# Mutations in a nanobody designed against a MerR family transcriptional regulator

The target was a MerR family transcriptional regulator from Actinomycetes.

Target sequence: MTTVYALAVPARLSLDRFARQANLHPVMVRRYVALGLLDCSRDAAGELWFSPAAVRRVARVQRLHTDLSLNYTAIGLVMDLLDRVDELESALRRSQARGHEPADPEVPGSAA

Starting nanobody, numbered sequentially along the chain: QVQLVESGGGVVQTGDSLMLSCTVSGHDDRIIFTGWFRQTPRKQREFVAAILVDGSGTIYGNSVKGRFTVSRDNAKNMVYLRMNSLKPEDTAVYFCAVLRVDPDEDDDGPLKVYWGQGTQVTVSS

All structures and changes in binding were computed, not measured.

## L52Y

The CDR2 mutation L52Y reduced predicted binding relative to the starting nanobody, which served as the template. The leucine had packed against target L81, whereas the tyrosine candidate could not be placed reliably. A bulkier, more polar ring may have fitted this hydrophobic contact poorly.

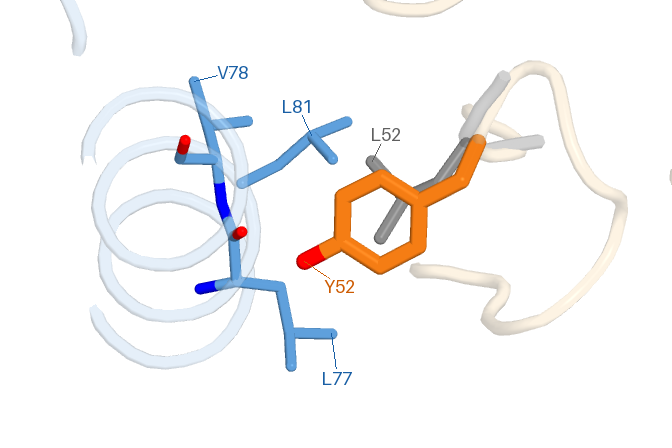
L52Y laid onto the earlier pose near target L77, V78 and L81, with the old side chain gray, the new one orange and target residues blue. In every panel, a dashed line is a polar contact in that particular model; the description keeps to bonds found in a majority of the models.

## R30K

R30K, in CDR1, weakened the modelled interaction. The arginine had made no consistent target contact, yet the lysine candidate had no dependable pose. The contacts did not explain this loss.

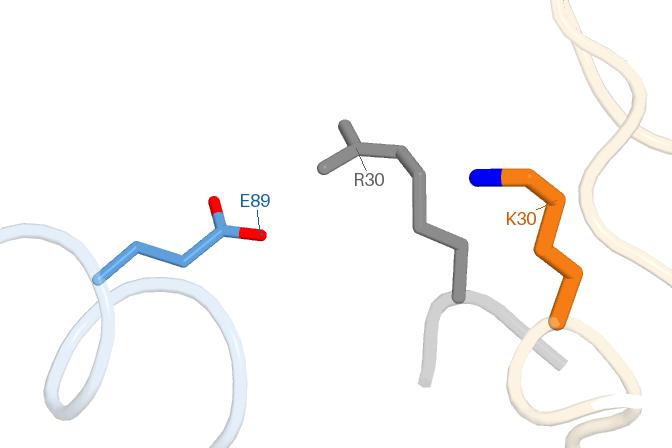
R30K beside target E89.

## D54F + V113D

Together, D54F and V113D gave a predicted loss. Binder D54 in CDR2 had rested on target L81, and binder V113 in CDR3 on target L68, but the candidate's placement was uncertain. A charge beside a leucine was plausibly costly, although neither mutation was tested alone.

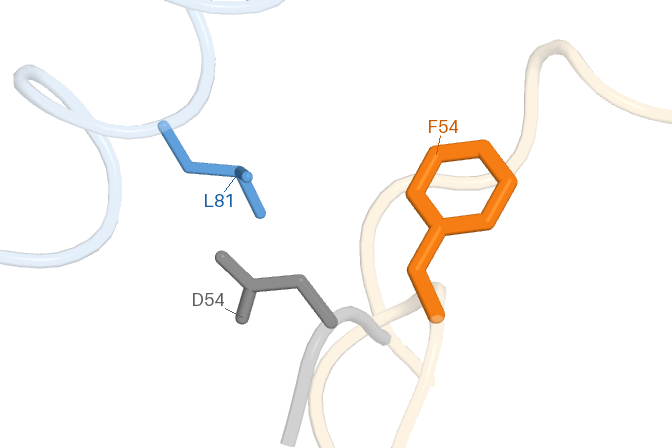
D54F beside target L81.

## G109D

G109D left predicted binding essentially unchanged and was not adopted. The CDR3 glycine had lacked a stable partner, while the aspartate formed a salt bridge with target R60 and lay against target R63. The cost of stripping water from the charges may have offset these contacts.

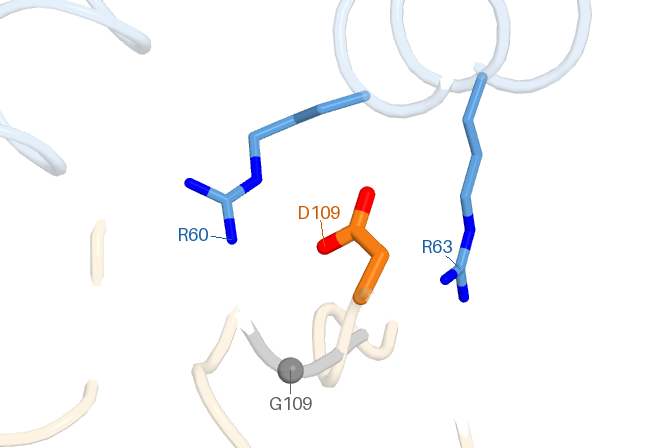
G109D with target R60 and R63.

## F33L

With F33L, the modelled interaction became weaker. The CDR1 phenylalanine had packed against target V78, and no reliable pose emerged with leucine. Both are hydrophobic, so the ring's size or shape probably mattered.

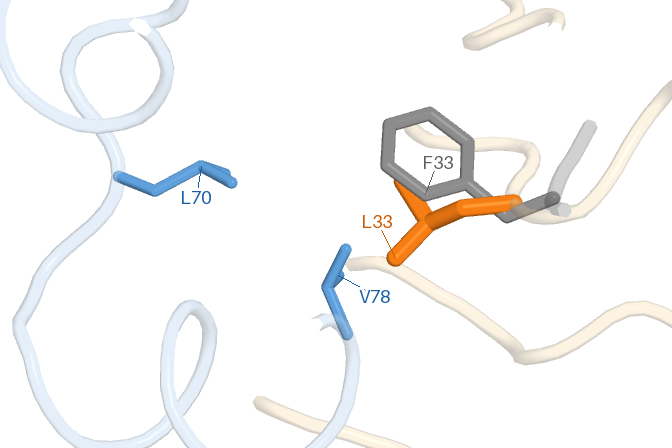
F33L with target L70 and V78.

## V53S

V53S produced a large predicted gain, and this candidate became the template. Both valine and serine only grazed target L81, so direct contacts did not account for the effect. A smaller, polar residue may have better suited the shape or solvent exposure of CDR2.

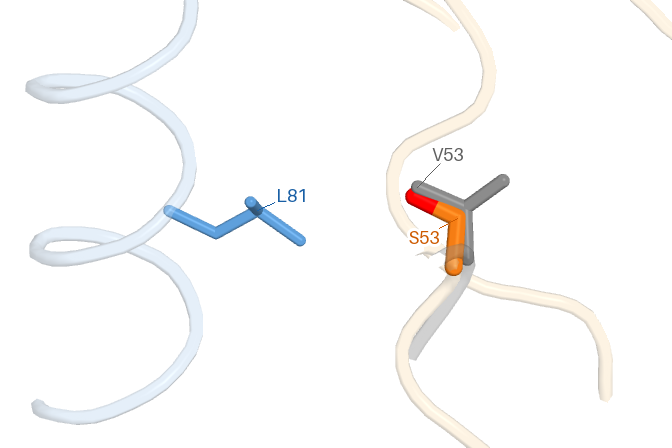
V53S beside target L81.

## I59N

I59N sharply reduced predicted binding relative to the new template. The CDR2 isoleucine had covered target A74, and the asparagine candidate could not be positioned with confidence. Alanine's methyl group offers an amide no hydrogen bond, which likely made the exchange unfavorable.

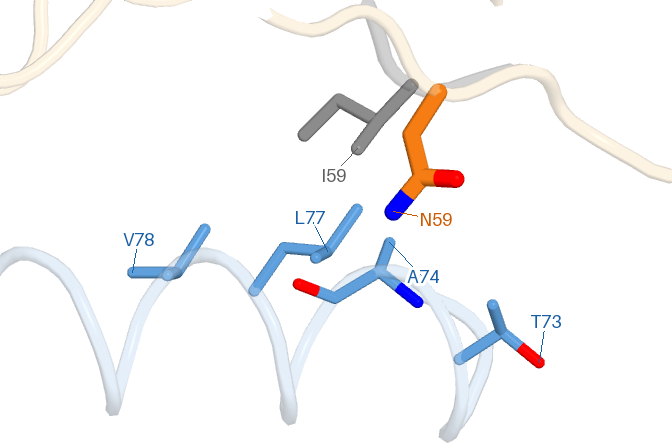
I59N laid onto the earlier pose, with target T73, A74, L77 and V78.

## S53Y

S53Y made the modelled interaction much weaker. Serine had lightly touched target L81, whereas tyrosine left the pose unresolved. Since serine also outperformed valine, this position appeared to favor a small side chain.

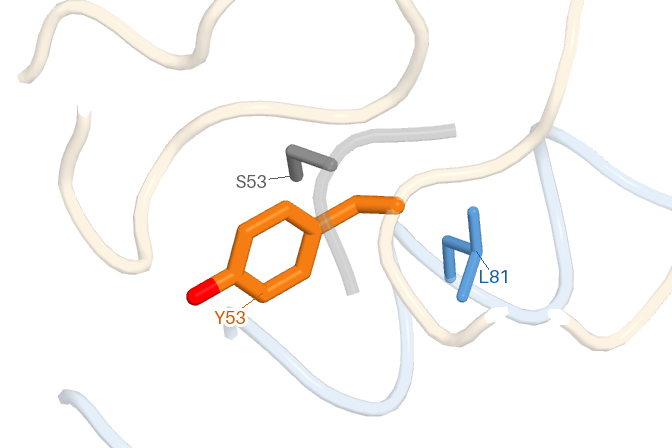
S53Y beside target L81.

## I32D

The CDR1 mutation I32D caused a large predicted loss. Isoleucine had packed against target L81 and L82, but aspartate only brushed target V85 in a shifted pose. Binder I31 reached target E89, and binder F33 moved from target V78 to L81 and L82. The nanobody's framework residues F37 and F47 lost their packing on target L68 and L70, respectively. A charge on the hydrophobic helix face probably drove this rearrangement.

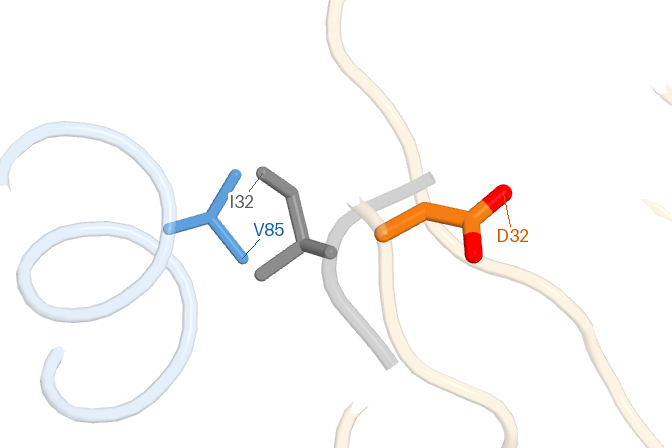
I32D near target V85, with the old binder laid onto the new pose.

## I32F

Predicted binding fell steeply with I32F. The isoleucine's fit against target L81 and L82 gave way to an uncertain pose. Taken with the aspartate result, this suggested that the site needed a compact aliphatic shape as well as hydrophobicity.

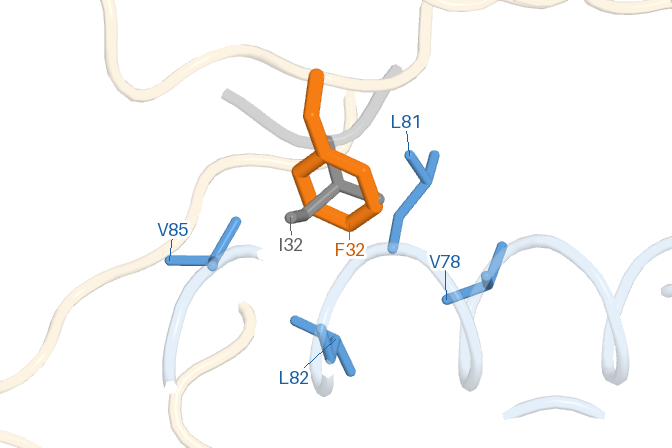
I32F with target V78, L81, L82 and V85.

## D108R + G109D

Combining D108R and G109D improved predicted binding, and both CDR3 mutations entered the template. Binder D108 had packed and formed a salt bridge with target R56, and made a backbone hydrogen bond to target R60. The arginine replacing it found no steady partner. At binder position 109, a glancing contact with target R60 was replaced by packing and a salt bridge with target R63, while binder L111 lost contact with target L64.

Moving the negative charge along the loop may have suited this arginine-rich patch. G109D alone had been neutral, but on an earlier template, so neither mutation could be credited separately.

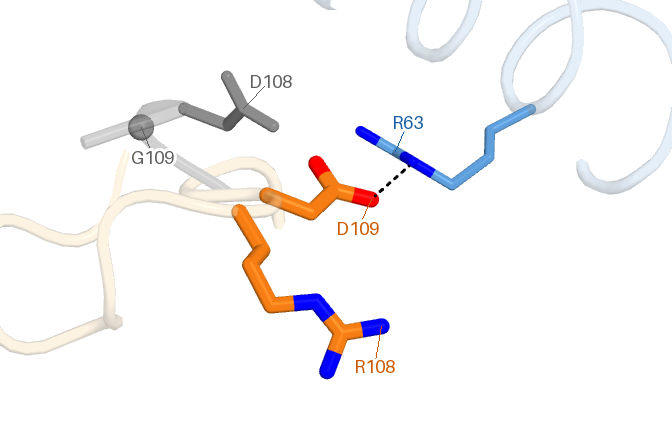
D108R + G109D near target R63, with the old binder laid onto the new pose.

## D29F

D29F strengthened the modelled interaction and was carried forward. The CDR1 aspartate had made no persistent contact, whereas phenylalanine lay across target V85, L88 and E89. Binder I32, L99 and V101 gained packing on target V78, L68 and V85, respectively. Covering more of the helix apparently outweighed the loss of a salt bridge between binder D54 and target R84.

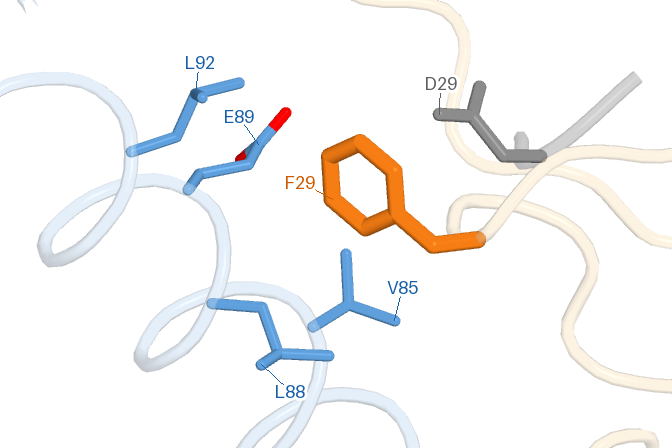
D29F with target V85, L88, E89 and L92.

## D54N

D54N made no appreciable difference to predicted binding, and the template kept its aspartate. These similarly sized residues both rested on target L81. With the salt bridge to target R84 already gone, the charge probably contributed little.

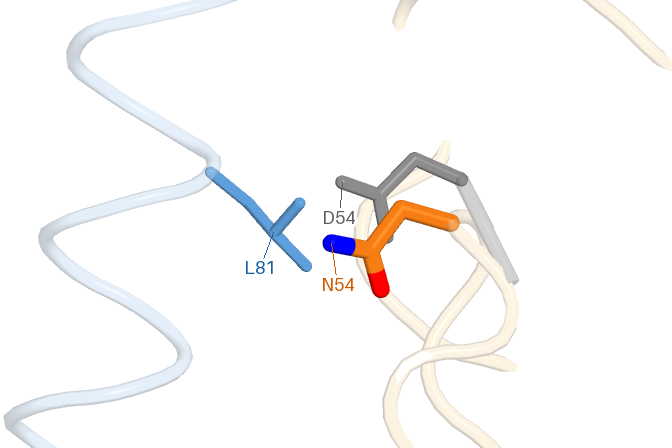
D54N beside target L81.

## D109F

D109F brought a predicted gain and was incorporated into the template. Aspartate had paired with target R63, while phenylalanine packed against target R60, R63 and L64. Target R60 also gained backbone hydrogen bonds from binder D107 and R108 and packing from binder P110, although binder I32 lost contact with target L82. An aromatic ring can lie along arginine side chains and reach a neighboring leucine, which may have been worth more than the salt bridge.

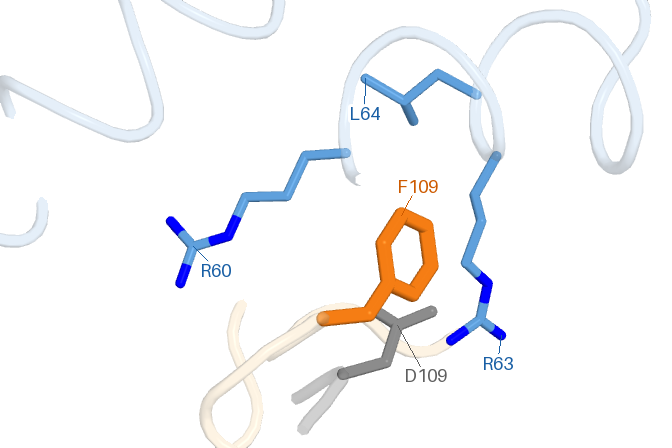
D109F with target R60, R63 and L64.

## F109A

F109A lowered predicted binding. In place of the ring's packing on target R60, R63 and L64, alanine made only a backbone hydrogen bond to R60. Binder D107 and P110 disengaged from that arginine, and binder F47 lost its backbone hydrogen bond to target S69. Renewed packing of binder I32 on target L82 and binder L111 on target L64 did not compensate, supporting a role for the ring's broad surface.

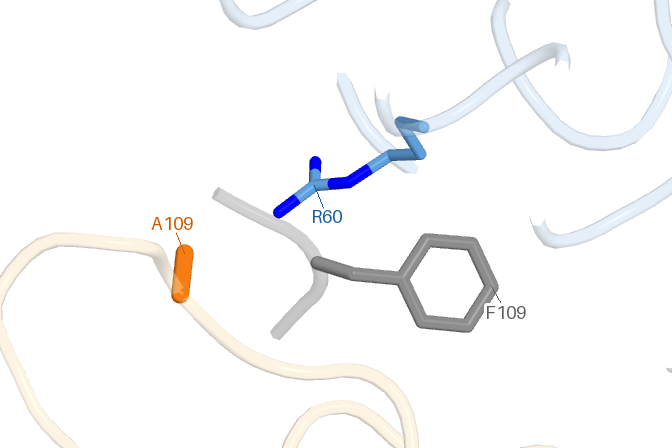
F109A near target R60, with the old binder laid onto the new pose.

## P110D

The modelled interaction weakened with P110D. The CDR3 proline had leaned on target R60, but aspartate made no lasting contact despite its complementary charge. Backbone hydrogen bonds from binder F47, Y60 and D107 to target S69, N71 and R60, respectively, disappeared, although binder I32 and L111 regained target L82 and L64. Proline's rigidity may have helped hold the loop in place.

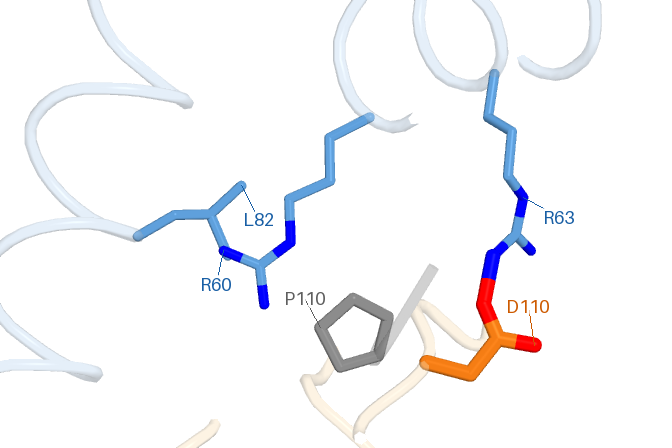
P110D with target R60, R63 and L82.

## V113R

V113R resulted in a predicted loss. Arginine packed against target L68 as valine had, but the backbone hydrogen bond from binder F47 to target S69 was lost. A long, charged side chain probably suited this leucine less well, consistent with the earlier candidate containing V113D.

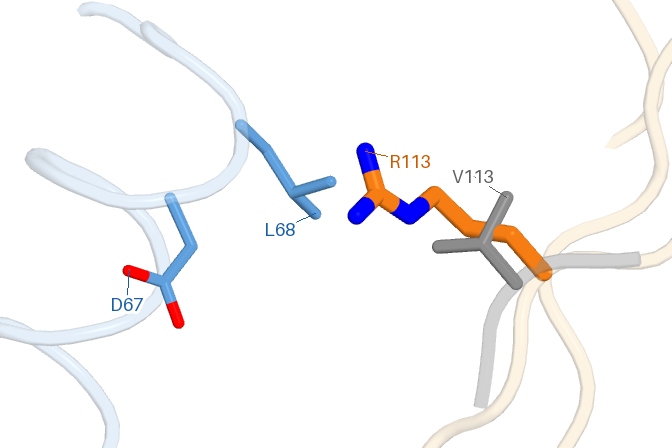
V113R with target D67 and L68.

## D29F + V53S + D108R + G109F

The best design carried these four mutations relative to the starting nanobody. Its predicted binding was greatly improved, and its interface was modelled with confidence.

Final sequence: QVQLVESGGGVVQTGDSLMLSCTVSGHDFRIIFTGWFRQTPRKQREFVAAILSDGSGTIYGNSVKGRFTVSRDNAKNMVYLRMNSLKPEDTAVYFCAVLRVDPDEDDRFPLKVYWGQGTQVTVSS

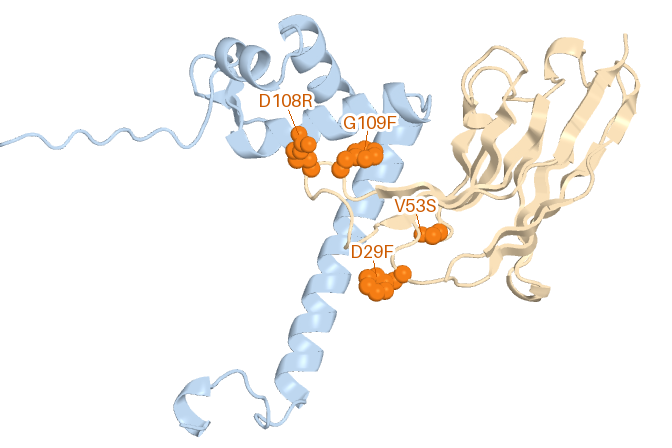
The final complex, with the target pale blue, the binder pale orange and the side chains that differ from the start as orange spheres.

The predictions favored a binder that covered the hydrophobic helix face from target A74 to L88. That coverage came largely from aromatic binder residues F29 and F33 and aliphatic I32, L52 and I59, supported by V101 and L111. Binder F37, F47, L99 and V113 added nonpolar packing around target L68 and L70. At target R60, R63 and L64, the preferred arrangement was phenylalanine at binder position 109 followed by proline, with backbone hydrogen bonds from the adjoining loop. Small serine was favored at binder position 53, and position 54 accepted aspartate or asparagine. Arginine was preferred to lysine at binder position 30, and it formed a salt bridge with target E89 in the final model.

The predictions argued against polar or charged replacements at binder positions 32, 59 and 113, aromatic bulk at 32, 52 and 53, and removal of the rings at 33, 109 and 110. Adding an acidic residue near the target's arginines did not reliably improve predicted binding, and well-fitted nonpolar packing was generally favored.